# Designing a minibinder for a helix-turn-helix regulator

The surface this binder covers is a stretch of β-strands and neighbouring loops, where exposed prolines, leucines and a phenylalanine lie among charged side chains. It belongs to a helix-turn-helix transcriptional regulator from Xanthomonadaceae. The binder is a 69-residue miniprotein that meets it with a helix, strands and loops.

Target sequence: METIGQRVRAEREARGDSRAKLATAAGISATALSDLELGYSQSSLSLHRIAAALGVRTTWLETGKGPKTQTAQPEGEWKDVIGYVQDVGAGAGTEAQEYAETHALKFKATSLRRKGLLNNRLAVYYAKGDSMEPRIRTGDAILFDQDDTTPVHNGIYVVRWRGEEYVKRAKVVEDLVLFESDNPFGDHTWGRPKRMDSAREPIEVIGRVRWIGSWED

Starting binder: RSRPWTPAEQAAQRAYMALRDAGPVRLEPLSVRIRTTAAGDERLELTLRQTDPRTGESRRLTIIATAPR

A model of the two together, with the target as the first chain:
Amino acid sequence: METIGQRVRAEREARGDSRAKLATAAGISATALSDLELGYSQSSLSLHRIAAALGVRTTWLETGKGPKTQTAQPEGEWKDVIGYVQDVGAGAGTEAQEYAETHALKFKATSLRRKGLLNNRLAVYYAKGDSMEPRIRTGDAILFDQDDTTPVHNGIYVVRWRGEEYVKRAKVVEDLVLFESDNPFGDHTWGRPKRMDSAREPIEVIGRVRWIGSWED
Amino acid sequence: RSRPWTPAEQAAQRAYMALRDAGPVRLEPLSVRIRTTAAGDERLELTLRQTDPRTGESRRLTIIATAPR
Repeated sequence: METIGQRVRAEREARGDSRAKLATAAGISATALSDLELGYSQSSLSLHRIAAALGVRTTWLETGKGPKTQTAQPEGEWKDVIGYVQDVGAGAGTEAQEYAETHALKFKATSLRRKGLLNNRLAVYYAKGDSMEPRIRTGDAILFDQDDTTPVHNGIYVVRWRGEEYVKRAKVVEDLVLFESDNPFGDHTWGRPKRMDSAREPIEVIGRVRWIGSWED
Repeated sequence: RSRPWTPAEQAAQRAYMALRDAGPVRLEPLSVRIRTTAAGDERLELTLRQTDPRTGESRRLTIIATAPR
């Protein structure tokens, strides 16, 4: 059975790209890419970035099934969205070399169309930690739109800061964009709002959170 | 699994969000102090540093929320 890493390598080599070039384009370390291609890791939250850099569908890259590239498709009842589950022991903002198990979640196509999301690059992350409580609790599914990366005030975004991914709320004041936690009692690493345009430690916006799913116990 | 927030925590968080949205300010949580009142209520004190991001001027303020557990 062909692995994710074997598909990545095959597509990269078919395009004539070096590992260094692909890693740069995908926003990951060369070591992380090498580990994935060689089978030392099986998946990561970076897979959608790798797929984008290769010009292939994330679902195809993950599973080997379905169309390799985006095509016009008849509307079905359900759309598959890739969900990423971090490895046991990972916390919010954990290192990029984490191994994550992936799966597909199904969303009703008509619901996504009503929200303008049907044709967008959607993914699901599972929240870790309490920084966005009470709105988002640890373990909640967070659907985010990777085509929506310009912050609007009070929007919730998946962002990357210092190589780690976080879920934070945007505050927009004129030209100033800050990202902040909703929970003033939580992770104090982000207790201080952070500027998007920091010259030393800029924040990359990955996508806008558009749906939150929680289990009631 | 997340635990339900107490009524005092909910009230303090609502006040924090309202202050955050009221103007062009940065709010940095500094400390949380929680005690039980003589009546058995939870009293929560959330101390913040409020900074004007344009001038850098700052002050301290404290949100106090008291509610039954």

All structures and effects on binding described here are computed, not measured. Substitutions are always in the binder, and residues numbered above 100 are always the target's. Each design is built from the best design so far and compared with it.

## Around the target's exposed prolines

What happens when the binder's strands receive V25Y, P29V and L46M?

Result: Predicted affinity decreases. In the starting design, the backbone of V25 hydrogen-bonds to target K171, P29 rests against P184, and L46 touches P184 and F185. The model cannot place the variant reliably, so its contacts offer no explanation, and the starting design stays.

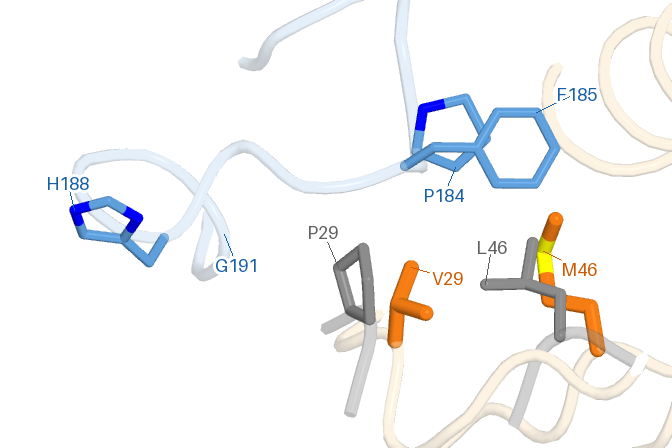
L46M and P29V near target P184 and F185, with old side chains in gray, new ones in orange and target residues in blue. Throughout, dashed lines are the polar contacts of just the one model drawn; some don't hold up in repeat predictions, and the text doesn't count them.

What does Q10L, in the binder's helix, do?

Result: Computed binding goes up. Q10 has no lasting contact with the target, whereas L10 lies against target P134, and binder Q13 now reaches P184 as well. A nonpolar leucine probably suits the proline ring better than a polar amide does. Q10L is carried forward.

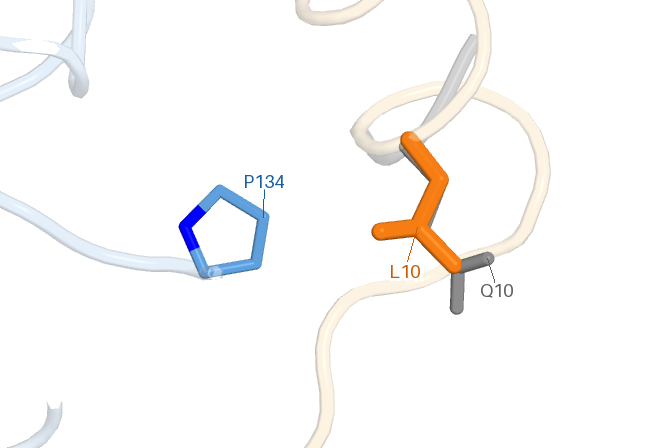
Q10L beside target P134.

How does a design with S2D, Q13S and L46K fare?

Result: It is predicted to bind far more weakly and is set aside. Beforehand, S2 in the opening loop hydrogen-bonds to target E133, Q13 in the helix touches P134 and P184 and bonds to the backbone of D182, and L46 covers P184 and F185. The variant has no dependable placement. An acid near E133, a shortened side chain or a charge against nonpolar rings could each be responsible.

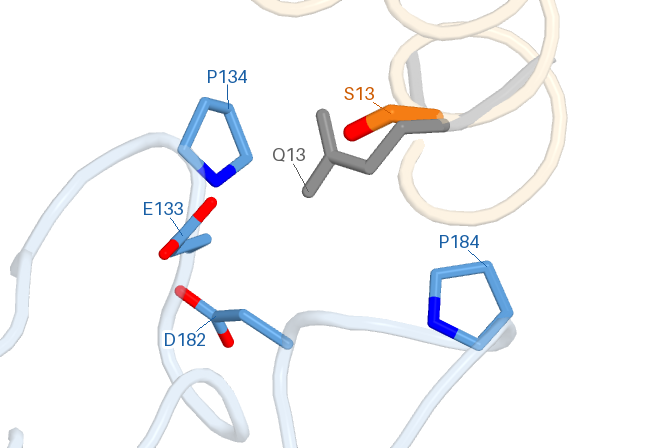
Q13S overlaid on the earlier pose, with target E133, P134, D182 and P184.

## The opening loop and the helix

What follows from combining W5L, R20H and E28Q?

Result: Predicted affinity decreases sharply, and none is kept. W5 in the opening loop lies among target E133, P134, N183 and F185. R20 in the helix forms salt bridges with E180 and D182, and E28 in the first strand touches R192. With all three changed and the new pose uncertain, the loss cannot be assigned to any one.

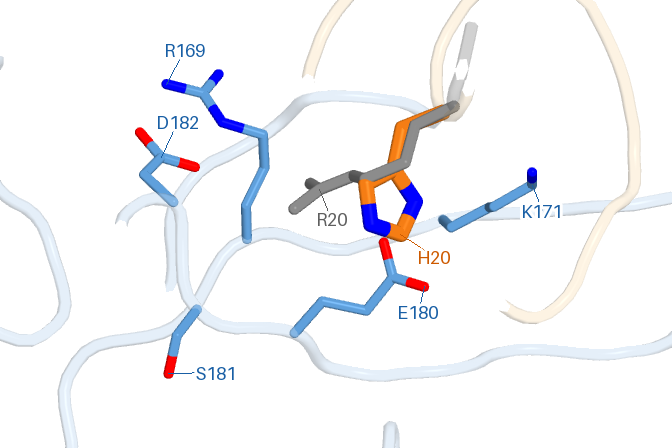
R20H overlaid on the earlier pose, near target R169, E180 and D182.

What does W5V do on its own?

Result: By the model, this design is much less likely to bind. Tryptophan hydrogen-bonds to target E133 and spans the gap between the loops carrying P134 and F185. No reliable pose emerges with valine, which is probably too small to bridge them and has no side-chain hydrogen-bond donor. W5 stays.

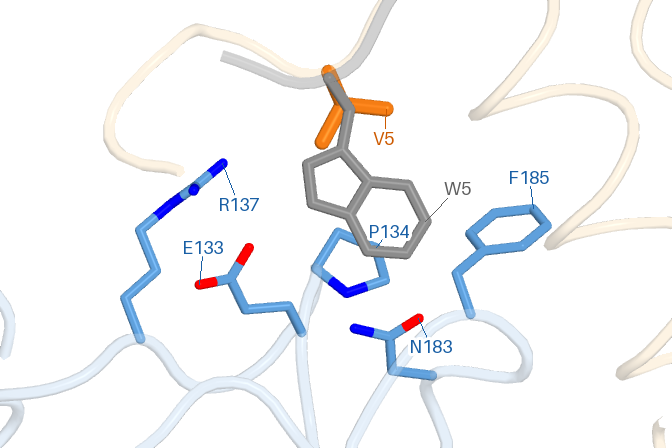
W5V overlaid on the earlier pose, among target E133, P134, N183 and F185.

How do the helix substitutions L10R, M17R and D21E work together?

Result: Computed binding goes down steeply, so all are dropped. In the best design so far, L10 touches target P134, M17 lies against R169 and D182, and D21 hydrogen-bonds to H153 and N154. The new contacts cannot be read with confidence. Repulsion between binder R17 and target R169 is one plausible cause, though it is not tested alone.

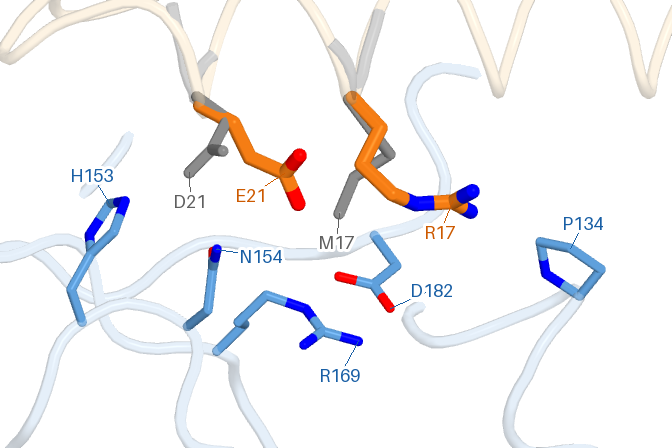
M17R and D21E overlaid on the earlier pose, with target H153, N154, R169 and D182.

What is the effect of R1V, at the tip of the opening loop?

Result: Predicted affinity is essentially unchanged. R1 hydrogen-bonds to the backbone of target T138, which valine only grazes. Chain ends are often mobile, so a bond here may be worth little. The best design so far keeps R1.

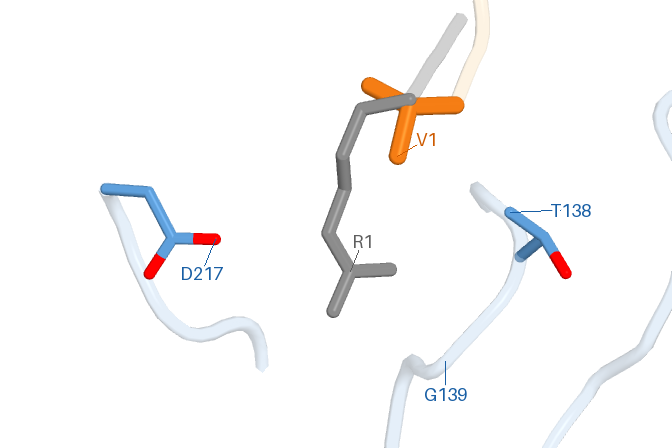
R1V near target T138, G139 and D217.

## Along the target's strands

What comes of R20K, L27P and R54L?

Result: The design is predicted to bind worse and is not kept. K20 preserves the salt bridge to target E180 but loses the one to D182, along with a backbone hydrogen bond to K171. P27 gives up a faint contact with P193, and L54, in a loop, touches V173 where arginine paired with E174. Proline may also disturb the binder's first strand, but these effects cannot be separated.

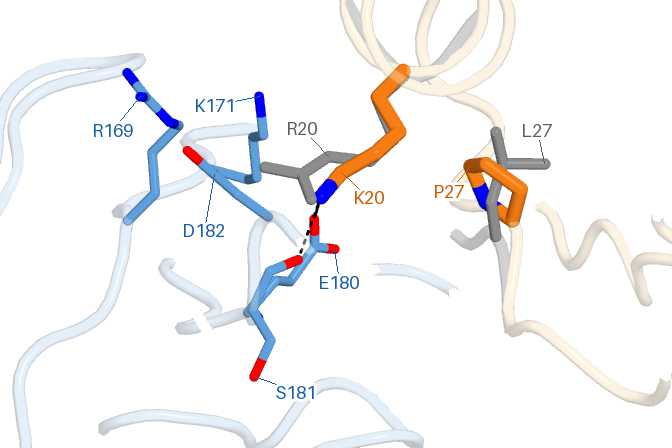
R20K and L27P, with target K171, E180, S181 and D182.

How does the model respond to R26A in the first strand?

Result: Predicted affinity increases. R26 touches target L178 but holds its positive charge close to R192, while alanine sits against P193. Relief of that repulsion is a likely reason for the gain. Nearby, binder Y16 takes over from R20 in bonding to the backbone of target S181, and R20 gains contacts with N154 and R169. R26A joins Q10L in the best design so far.

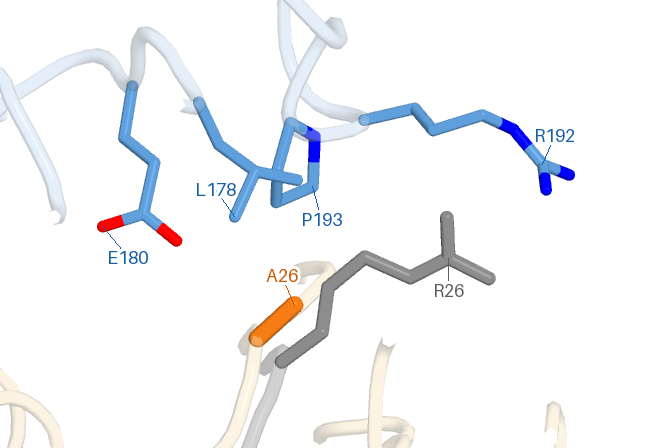
R26A among target L178, E180, R192 and P193.

## Between the target's loops

What does Q13E do in the middle of the helix?

Result: The design is predicted to bind much more weakly. Q13 touches target P134 and hydrogen-bonds to the backbone of D182, and the variant cannot be positioned with confidence. Glutamate has nearly the same shape, so chemistry is the likely cause: it cannot donate a hydrogen bond, and it brings negative charge near E133 and D182. Q13 stays.

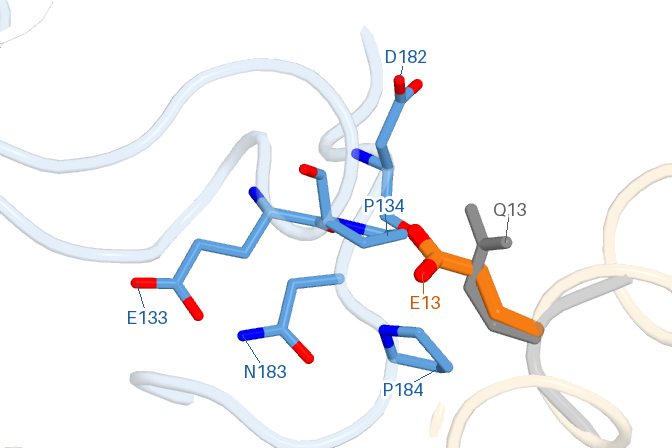
Q13E overlaid on the earlier pose, near target E133, P134, D182 and P184.

What happens with W5F in the opening loop?

Result: Computed binding goes down. Phenylalanine still contacts target E133, P134, N183 and F185, but it lacks the ring NH that lets tryptophan bond to E133. Binder R20 also loses its hydrogen bond to N154. Together with W5V, this suggests that both a broad ring and a donor matter here, and W5 is retained.

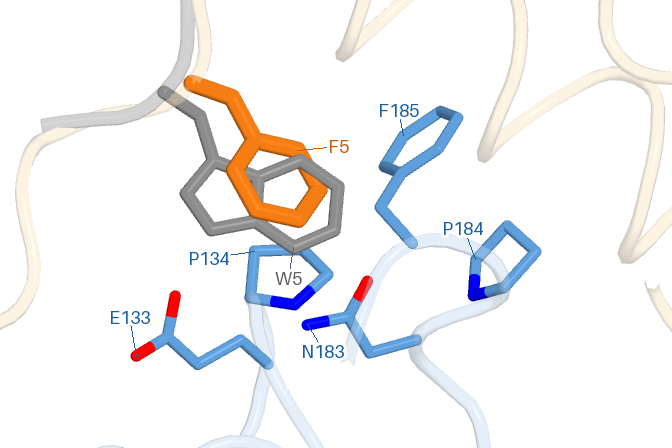
W5F among target E133, P134, N183 and F185.

How does A12L, in the helix, fare?

Result: This design is less likely to bind, by the model. Both side chains touch target F185, but with leucine present, binder L46 no longer does. The hydrogen bonds from binder Y16 to S181 and from R20 to N154 also disappear, although R20 gains a salt bridge with D182. The extra bulk probably nudges its neighbours out of place, and A12 stays.

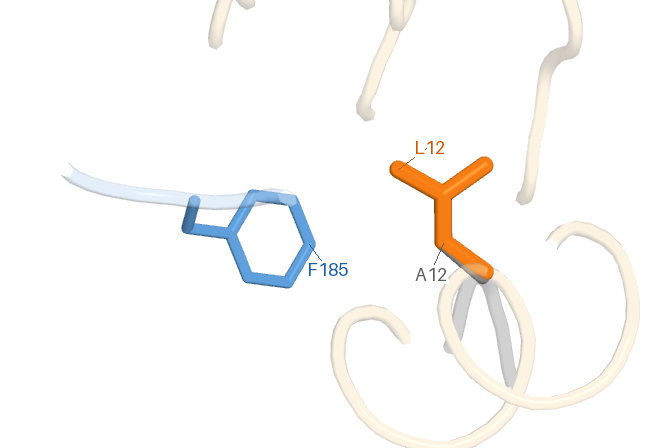
A12L beside target F185.

## The helix and its flanking contacts

What do E9D, R20K and P53L do as a set?

Result: The design is predicted to bind more tightly. D9 in the helix touches target F185, as E9 did. K20 keeps the salt bridge to E180, no longer crowds the positive R169, and exchanges hydrogen bonds with N154 and the A170 backbone for one with the S181 backbone, which binder Y16 releases. In its loop, L53 retains proline's contacts with L176 and L178 and adds K171.

Less repulsion and broader nonpolar contact may both help, but no substitution is isolated, and R20K also appears in an earlier design with lower predicted affinity. All three are carried forward.

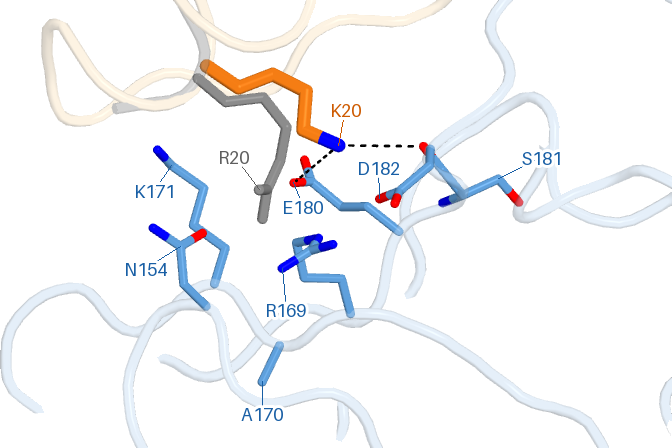
R20K among target N154, R169, K171, E180 and S181.

What is the outcome of S2M, R3L and V32A?

Result: Predicted affinity decreases greatly, and the set is discarded. In the opening loop, M2 loses serine's hydrogen bond to target E133 and L3 loses arginine's contact with F185. A32 in the first strand still touches F185 with a smaller side chain, and binder P29 gains a contact with G191. A looser loop or thinner cover over F185 could account for the loss.

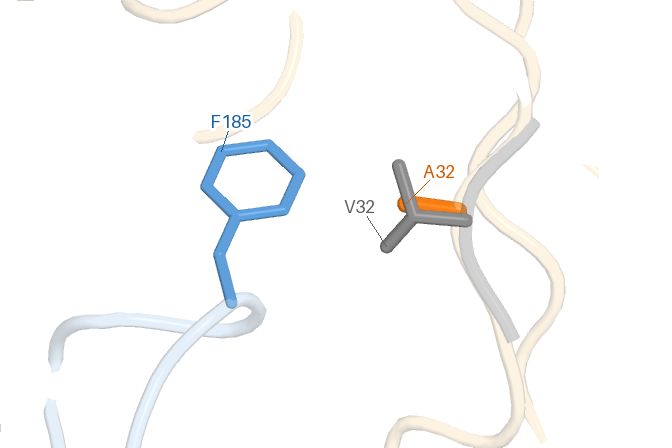
V32A beside target F185.

## The helix against the target's D182–F185 loop

What does Q13N do?

Result: The binder is predicted to bind worse. Asparagine keeps the hydrogen bond to the backbone of target D182 but, being one carbon shorter, loses contact with P134 and P184. Read alongside Q13E, this suggests that the site needs both glutamine's amide and its reach. Q13 is retained.

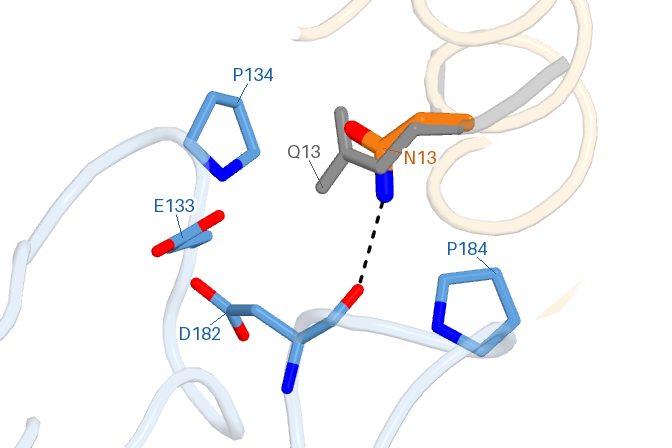
Q13N near target P134, D182 and P184.

How does a design with R3F, Q13H and L46F compare?

Result: Computed binding goes down by a wide margin. F3 lies against target E133 and R137, where R3 touched F185. H13 and F46 keep their predecessors' contacts. Elsewhere in the binder, R1 picks up F185, D9 loses it, and M17 loses D182. The rings may strain the fit, though the contacts do not clearly explain so large a drop. None is kept.

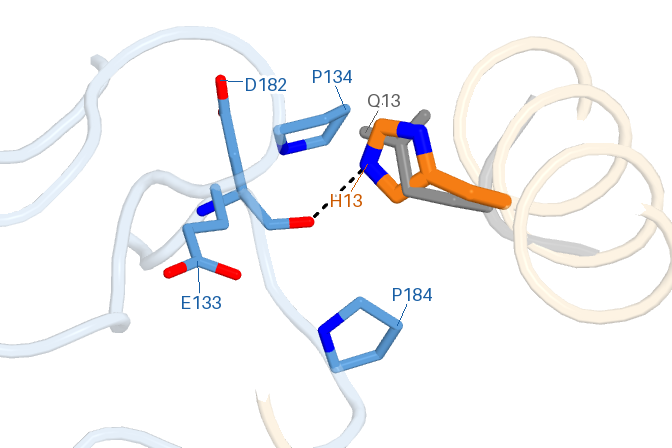
Q13H near target E133, P134, D182 and P184.

What follows from Y16L in the helix?

Result: The design is predicted to bind far worse. Leucine touches target P184 just as tyrosine does, yet binder M17 loses its contact with D182 and L46 loses F185. Aromatic rings stack well against proline, so tyrosine may seat the helix in a way leucine cannot. Y16 stays.

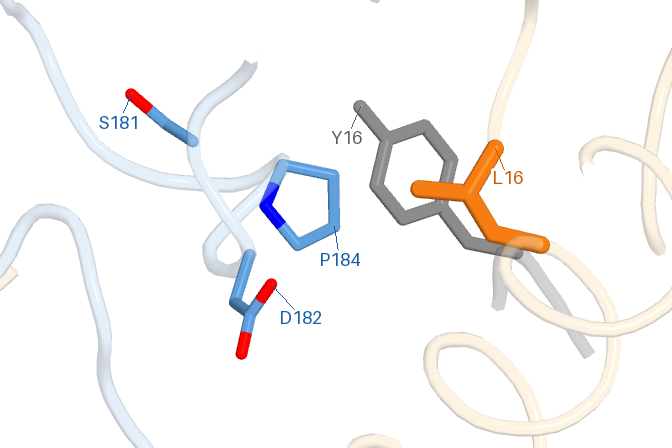
Y16L beside target S181, D182 and P184.

## The whole interface

The best design overall carries E9D, Q10L, R20K, R26A and P53L. It is predicted to bind far more tightly than the starting design, and its interface is modelled with confidence.

Final binder: RSRPWTPADLAAQRAYMALKDAGPVALEPLSVRIRTTAAGDERLELTLRQTDLRTGESRRLTIIATAPR

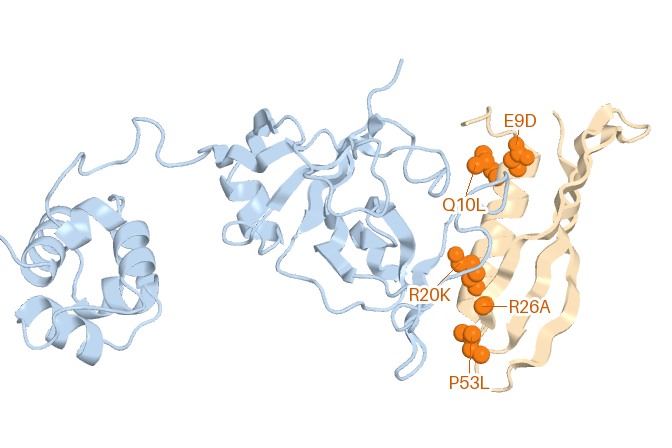
The final complex, with the target in pale blue, the binder in pale orange and the side chains that differ from the start as orange spheres.

The predictions favor a binder that fits closely around target P134, P184 and F185. Single substitutions give the clearest guidance: tryptophan at position 5 to span the loops and bond to target E133, leucine at 10 against P134, glutamine at 13 to reach both prolines and the D182 backbone, and tyrosine at 16 against P184. Alanine is preferred to leucine at 12, and to arginine at 26.

Binder P29, V32, L44 and L46 complete the nonpolar cover over target P184 and F185. Along the target's strands, the favored design pairs a positive side chain at 20 with E180 and lays a leucine at 53 against L176 and L178, although none of these positions is tested alone.

The predictions argue against smaller side chains at 5, 13 and 16, an acid at 13, extra bulk at 12, and a positive charge at 26 beside target R192. They favor side chains that match their own patch of the target while leaving their neighbours' fit intact.